Substitutions in a minibinder against Entamoeba cytoplasmic tRNA 2-thiolation protein 1

The target is cytoplasmic tRNA 2-thiolation protein 1 from Entamoeba.

Target sequence: MVKCQLCDTNPVCTKTSDGKLICKQCFIDRVEKLVHQCIDEFQLIYPTDHIVIGVSGGKDSTALATMLARIEKRWPSGAKYTLVAVDEGIVGYRDKSLECVRWLQNYLQLPLEIISYIETYGMTMDEIVTRGGKNACSYCGVLRRQCLEKAAIKVGANVIATGHNGDDVAETVLMNFLRGDVARLERCKSLKRELEREDGIIRIKPFSLLTQKEVVLYAHYMKLQYFSVECTYAGTAFRGNARTFLQKTQILHPTIIHNCVISNEQAKAELKKEQLKKSQRCTVCGMQSSSSLCQACKMMKELRNGMPKIELK

Starting binder sequence: GREEIEARVREVMRELVPVHNEMMEIYDILEHAVKSEEHREMLIRRVDELYERLRYLMRLAFWLGR

This is the structural model for those sequences.
């Protein structure tokens, strides 16, 4: 039996991107150290933070919550964590997703807040798709983001962490390269605390230096319980092309993800600093907004097809 | 100025498109139409060259935009 090149004790079960043959425990340790290094080097987490971890019952968010909890035990930052699940009410998906989230809550012993589309907007995602047609993915993204923000405010959090990994970041970088979109490329930086509005919620992506493969293997070796079926309404053709290119290129050049992420982060934006958007309150829901009606409420108004206004909570 | 830098960055980004497209064409050939192991090795070497150019263009665009 071939022994691990790092501990020289346990049998090999995987090969790293730099060619080392390592055991399960050394792989888990390596990945958690890399995420901790990312958090520390790029100052993603402060001791005063209360961080919402968005959990979907899927692989990425389950791994994220597990890693952050374990990293906090090994290298205490002082930050607090709350799990938040968004219940979109998608038939056939919702129950399995929430089962995995409740397992995760029990496993990590962290507080859990569940926020539902039906209670927040008066519609499930299934109903939104029926009324919104081809725009379903656009509605899902905006409404999910607002639900996480509402939950963060409710529990007193100032940060939202999401499980976007290096492949996700690299896809966005590549898409903006191929579009020639200089402005969006400059906004693809993922190794920072992202703040859009002066008094808004900070967003962080602690997995930005991990590949999809590393997240998959971590979840597997940790025996995490997650729901692996893609959301019924997922996907766009252009992002799928970028994903395909990166997947095929990784076979021959495993460093492509890291190169995309790090090269973009090493670019200095010394010409002008980004200006924070001024904040005001949506007149319907009270959330922070750039205008008198936030994008979520605009979308819900469109979907209700002239229904009388109802205050949403 | 800023406009001149953005125009140069956009030019560099445009040069990446044919690199990306040729790599995708090679991947299709590698999956469906390889004629021999010699052909496969030649295609892989071409991908290696294209990958180095892709790295260069990405670094150049980021450097220019700093």
């Amino acid at each position: 039996m071939v022994k691990c090149q790092l501990c020289d004790t346990n049998p090999v079960c995987t090969k790293t991107s730099d060619g080392k043959l390592i055991c399960k425990q050394c792989f888990i340790d390596r990945v958690e150290k890399l995420v901790h290094q990312c958090i520390d080097e790029f100052q993603l987490i402060y001791p005063t933070d209360h961080i919402v971890i968005g959990v979907s019952g899927g692989k990425d968010s389950t791994a994220l919550a597990t890693m952050l909890a374990r990293i906090e035990k090994r290298w205490p930052s002082g930050a607090k964590y709350t799990l938040v699940a968004v219940d979109e009410g998608i038939v056939g998906y919702r129950d399995k997703s929430l089962e995995c989230v409740r397992w995760l809550q029990n496993y990590l012993q962290l507080p859990l807040e569940i926020i539902s589309y039906i209670e927040t907007y008066g519609m499930t995602m299934d109903e939104i798709v029926t009324r919104g047609g081809k725009n379903a993915c656009s509605y899902c993204g905006v409404l999910r983001r607002q639900c996480l923000e509402k939950a963060a405010i409710k529990v007193g959090a100032n940060v939202i962490a999401t499980g976007h990994n290096g492949d996700d970041v690299a896809e966005t970088v590549l898409m903006n390269f191929l579009r020639g979109d200089v402005a969006r490329l400059e906004r693809c930086k993922s190794l920072k605390r992202e703040l859009e509005r002066e008094d808004g919620i900070i967003r962080i992506k602690p997995f930005s230096l991990l590949t999809q493969k590393e997240v998959v293997l971590y979840a597997h070796y940790m025996k995490l319980q997650y729901f692996s079926v893609e959301c019924t309404y997922a996907g766009t053709a252009f992002r799928g092309n970028a994903r395909t290119f990166l997947q095929k290129t990784q076979i021959l050049h495993p460093t492509i993800i890291h190169n995309c992420v790090i090269s973009n982060e090493q670019a200095k934006a010394e010409l002008k600093k980004e200006q924070l958007k001024k904040s005001q309150r949506c007149t319907v829901c009270g959330m922070q907004s750039s205008s008198s009606l936030c994008q979520a409420c605009k979308m819900m108004k469109e979907l209700r097809n002239g229904m009388p206004k109802i205050e949403l909570k | 100025g800023r406009e001149e830098i953005e125009a140069r960055v956009r030019e560099v980004m445009r040069e990446l498109v044919p690199v990306h497209n040729e790599m995708m064409e090679i991947y299709d050939i590698l999956e469906h139409a390889v004629k021999s192991e010699e052909h496969r090795e030649m295609l892989i070497r071409r991908v290696d060259e294209l990958y180095e150019r892709l790295r260069y263009l990405m670094r150049l665009a980021f450097w220019l935009g700093r």

All structures are predicted, and each effect on binding is judged from the computed interface rather than measured.

M23L+M24I makes the modelled interaction much weaker than that of the starting design, which serves as the initial reference. In the binder's first helix, Met23 and Met24 both lie against target Phe245. Branched side chains may fit around this ring less easily than flexible methionines, but the variant cannot be placed reliably on the target, so its contacts are unknown.

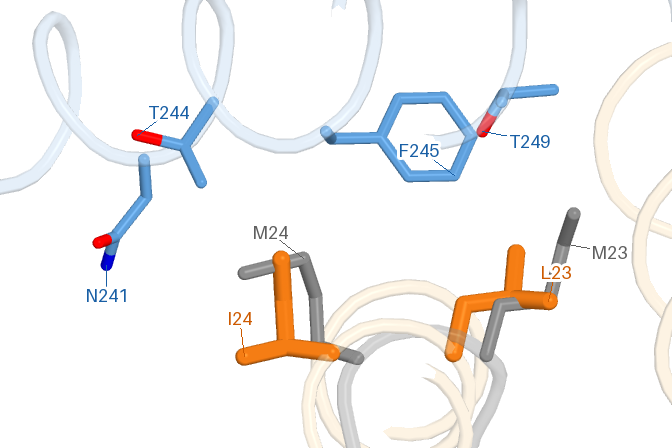
M23L+M24I near target Asn241, Thr244, Phe245 and Thr249, with old side chains in gray, new ones in orange and target residues in blue. Only one of the repeated predictions is pictured each time, with dashes for its possible hydrogen bonds; the text goes by what most predictions agree on, which may be fewer bonds.

With I44T+Y51R, the modelled interface deteriorates sharply. In the binder's second helix, Ile44 only grazes target Leu252, whereas Tyr51 rests on target Thr249, His253 and Ile256 and hydrogen-bonds to Thr255, Asn259 and the Ile256 backbone. No dependable binding position emerges for the variant. Exchanging the well-connected ring for a flexible, charged chain is the likelier cause, although neither substitution is tested alone.

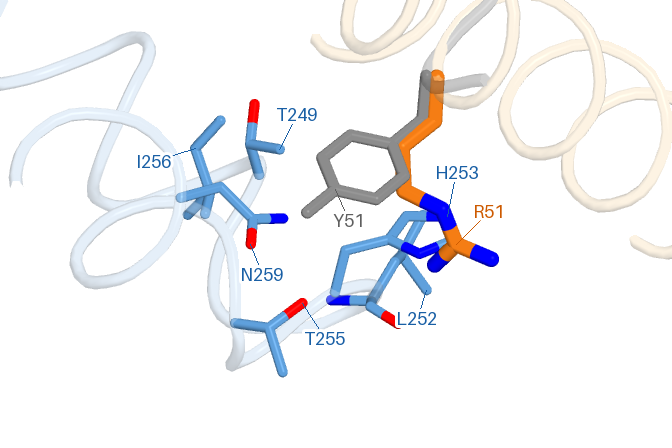
Y51R, overlaid on the earlier design's pose, with target Thr249, His253, Thr255, Ile256 and Asn259.

E6Y+H20Y strengthens the modelled interaction and becomes the reference. Binder Glu6 scarcely reaches target Val182, while Tyr6 packs against both Val182 and Leu271. Further along the first helix, Tyr20 keeps the histidine's contacts with target Leu178 and Phe245 and adds Leu174. Better coverage of these nonpolar patches plausibly outweighs the loss of binder Arg10's contact with target Val182 and of binder Tyr51's hydrogen bond to target Thr255. The credit cannot be divided between the tyrosines.

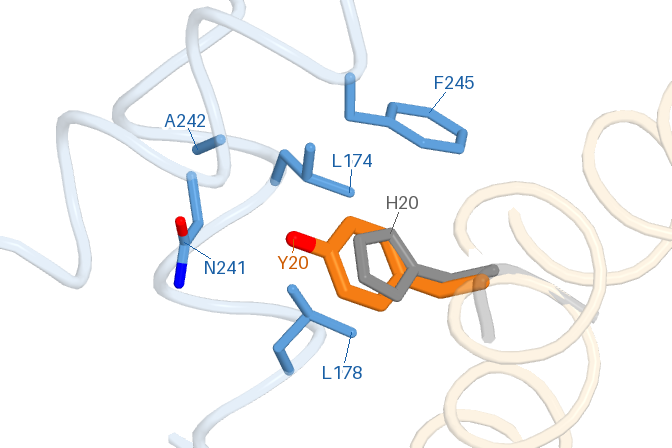
H20Y with target Leu174, Leu178 and Phe245.

L54F leaves the modelled interface essentially unchanged and is not retained. The second-helix leucine touches target Phe245, and phenylalanine extends to Leu174 as well, while binder Met24 picks up target Thr244. There appears to be room for a ring here, but the added contacts bring no clear predicted benefit.

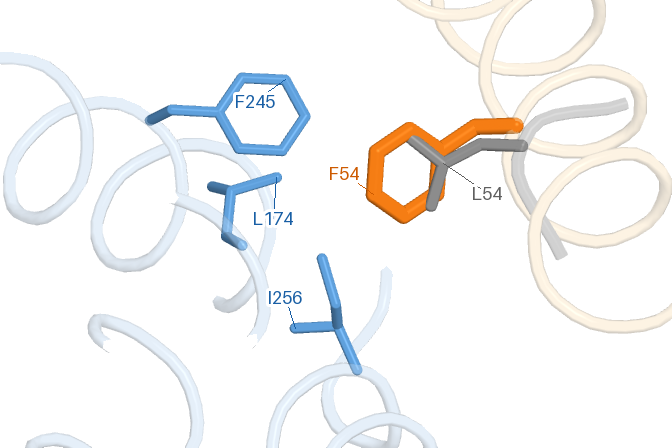
L54F with target Leu174, Phe245 and Ile256.

With G65L the modelled interface improves, and the substitution joins the reference. Near the end of the binder's second helix, Gly65 makes only marginal contact with target Leu271. Leucine supplies a side chain that settles against target Leu185 and Glu186, probably covering surface that glycine leaves open. Nearby, binder Arg2 gains a salt bridge to target Glu186, and binder Tyr6 reaches target Ala183 and Glu186.

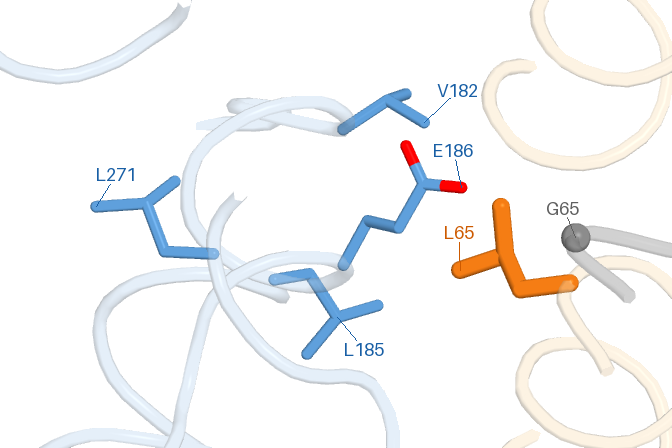
G65L with target Val182, Leu185, Glu186 and Leu271.

L54F+M58I gives a modelled interaction about as strong as that of the reference, which stays in place. Binder Phe54 adds target Leu174 and Ile256 to the existing Phe245 contact. One turn away, Ile58 keeps the methionine's contact with target Phe177 but loses Cys260, and binder Tyr51 no longer bonds to target Thr255. These gains and losses may cancel, or may each matter little.

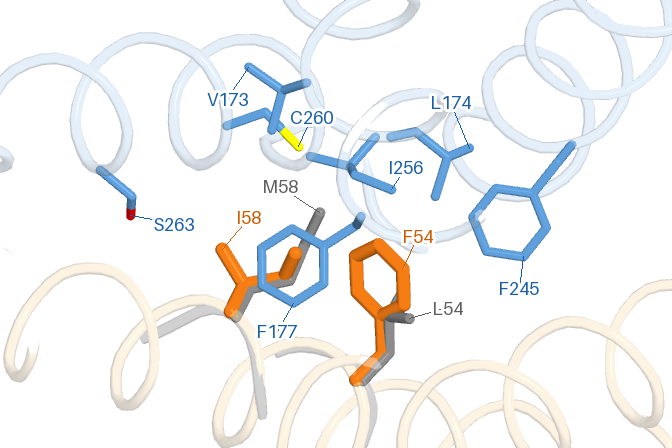
L54F+M58I with target Leu174, Phe177, Phe245, Ile256 and Cys260.

Y20I+F62E weakens the modelled interaction greatly. Binder Ile20 still meets target Leu178 and Phe245 but falls short of Leu174. In the second helix, Phe62 sits among target Val173, Phe177, Leu185, Ser263 and Asn264, of which glutamate retains only Ser263. A carboxylate is presumably ill suited to this largely nonpolar pocket, though either lost ring could contribute.

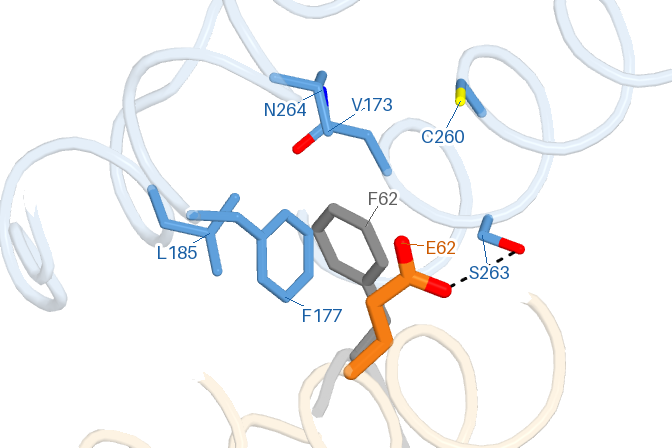
F62E with target Val173, Phe177, Leu185, Ser263 and Asn264.

Under V9P+M24I, the modelled interface deteriorates. Binder Val9 packs against target Val182, which Pro9 only brushes, and proline also lacks the backbone amide hydrogen that helps hold a helix together. Binder Ile24 preserves the contact with target Phe245, while binder Leu65 trades target Glu186 for Val182. Proline is the more obvious suspect, but a cost from isoleucine is not excluded.

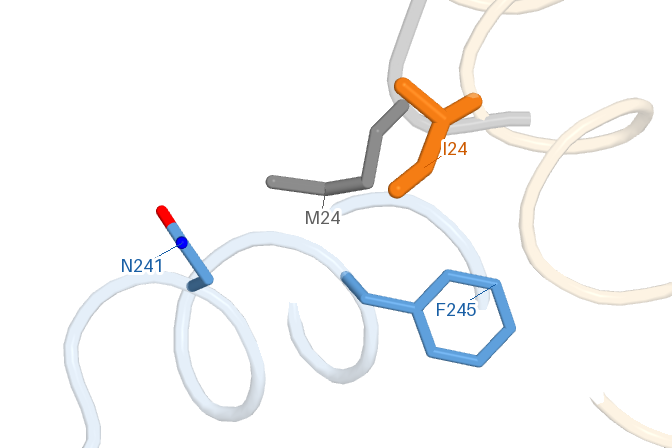
M24I with target Asn241 and Phe245.

M24F+Y27R produces a far weaker modelled interaction. Binder Phe24 touches target Thr244 in addition to Phe245. On the same helix, Tyr27 lies across target Phe245, Lys248 and Thr249 and hydrogen-bonds to Thr249, whereas Arg27 meets only Lys248 and Ile251. Binder Tyr51 also loses target Thr249. Removing the tyrosine and placing a positive charge beside a lysine could explain the result, although the effect of Phe24 is not separated.

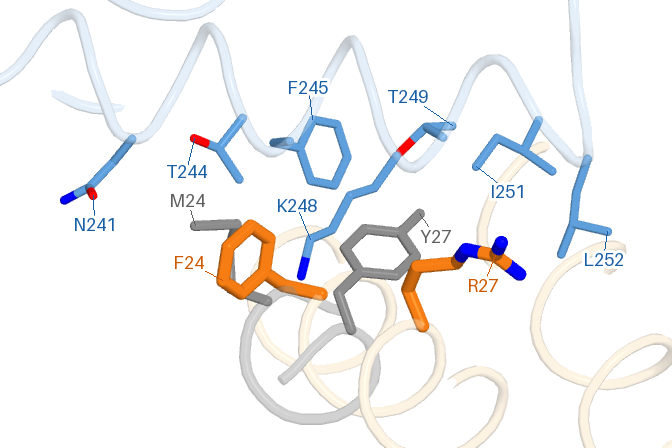
M24F+Y27R with target Thr244, Phe245, Lys248, Thr249 and Ile251.

For Y27F+L54K, the modelled interface deteriorates severely. Binder Phe27 lacks the hydroxyl available for bonding to target Thr249, and Lys54 introduces a charge where leucine meets target Phe245. Either could be costly, but the variant's placement is too uncertain for its contacts to be read.

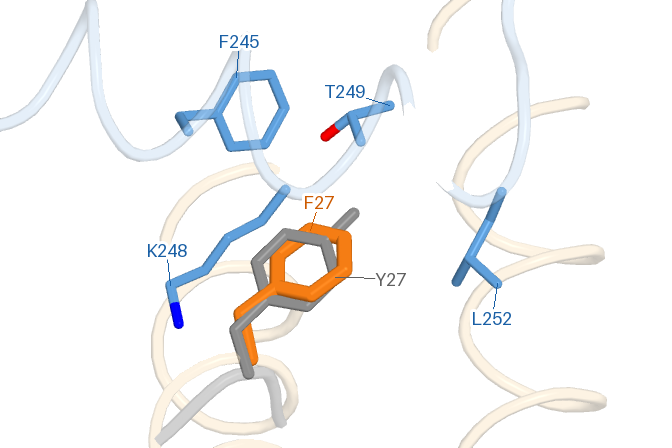
Y27F, overlaid on the earlier design's pose, with target Phe245, Lys248, Thr249 and Leu252.

Y51W+L54A makes the modelled interaction weaker. Binder Trp51 still covers target Thr249, His253 and Ile256 but does not reproduce the tyrosine's hydrogen bonds to Thr255 and Asn259. The short Ala54 loses target Phe245, as does binder Tyr27. Elsewhere, binder Leu65 parts from target Leu185, while binder Leu16 gains target Leu178. Both the missing bonds and the thinner packing may contribute.

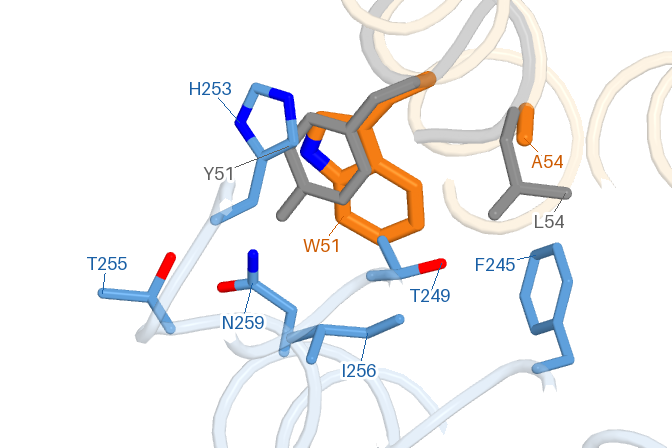
Y51W+L54A with target Phe245, Thr249, His253, Thr255, Ile256 and Asn259.

Y20D alone is enough to make the modelled interaction much weaker. Binder Asp20 stays next to target Leu178 and Phe245 but loses Leu174, and binder Tyr27 comes away from target Phe245. New contacts from binder Leu16 to target Leu178 and from binder Tyr51 to the target Ile256 backbone do not compensate. The likely penalty is stripping water from a charged group in a hydrophobic patch.

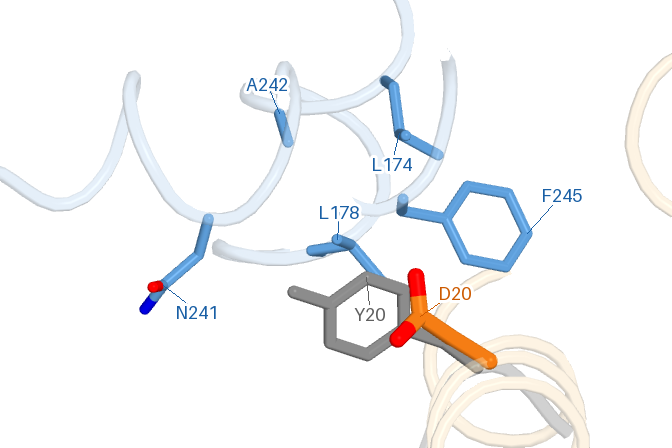
Y20D with target Leu174, Leu178 and Phe245.

A33N+M58I has no appreciable effect on the modelled interface and is not carried forward. Binder position 33 lies in a loop and makes no consistent target contact with either side chain. Ile58 again keeps target Phe177 and gives up Cys260, and binder Phe62 loses target Phe177. The Cys260 contact therefore seems dispensable.

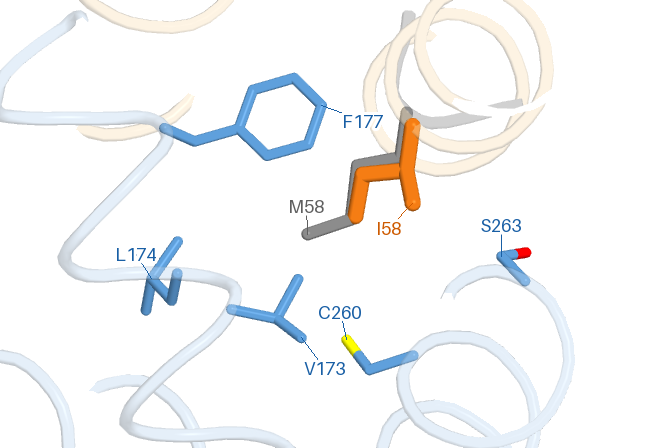
M58I with target Phe177 and Cys260.

R55M+R66A improves the modelled interface and becomes the reference. In the binder's second helix, Met55 packs against target Asn259, which arginine hardly touches. Terminal Arg66 grazes target Gln266, and Ala66 is similarly peripheral beside Lys268 and Leu271. The binder also shifts: its Glu11 forms a salt bridge with target Arg304, its Val12 and Glu15 reach target Met300 and Leu303, respectively, and its Tyr51 loses the bond to target Thr255. Removing the bulky, positive arginines may permit this repositioning, but the local contacts do not establish why.

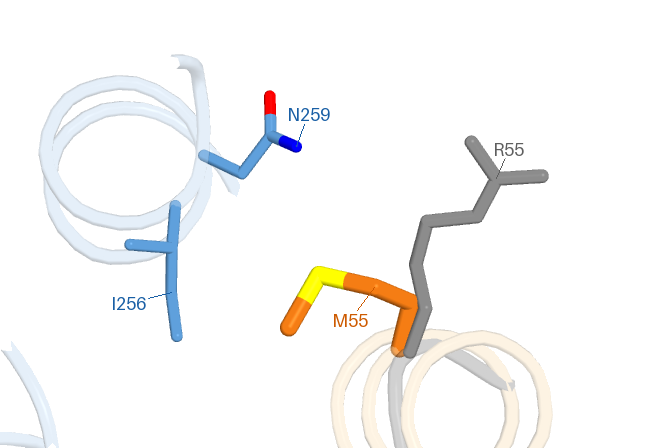
R55M, with the old binder overlaid on the new pose, beside target Ile256 and Asn259.

The best design carries E6Y+H20Y+R55M+G65L+R66A. Its interface is predicted with confidence, and its modelled interaction is much stronger than that of the starting design.

Final binder sequence: GREEIYARVREVMRELVPVYNEMMEIYDILEHAVKSEEHREMLIRRVDELYERLMYLMRLAFWLLA

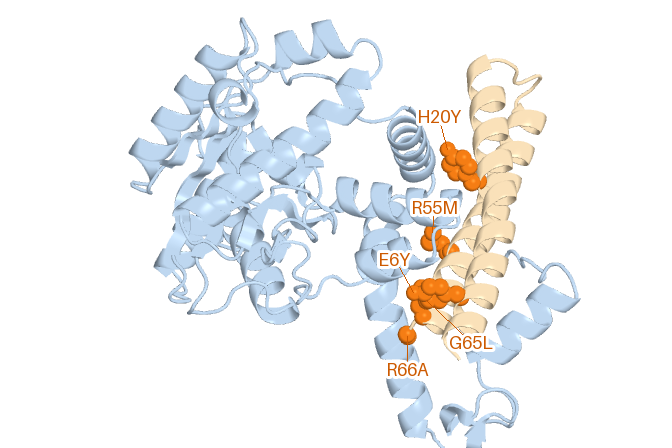
The whole final complex, with the target in pale blue, the binder in pale orange and side chains that differ from the start as orange spheres.

The predictions favor a binder that presents a broad hydrophobic face to target Phe177, Leu178, Val182, Leu185 and Phe245. Aromatic side chains at binder positions 6, 20 and 62 form this face together with Val9, Leu65 and methionines at 13, 23 and 24. Position 54 accepts leucine or phenylalanine, and position 58 methionine or isoleucine. Tyrosine appears to suit binder positions 27 and 51, where it combines packing with hydrogen bonds to target Thr249 and Asn259.

Around this core, the best model has uncharged residues at binder positions 55 and 66, packs against target Met299, Met300 and Leu303, and pairs binder Arg2, Glu11 and Glu31 with target Glu186, Arg304 and Lys248, respectively. The clearest thing to avoid is aspartate at binder position 20. Paired substitutions also argue, less directly, against charges at 27, 51, 54 and 62, proline at 9, and branched replacements for the methionines at 23 and 24.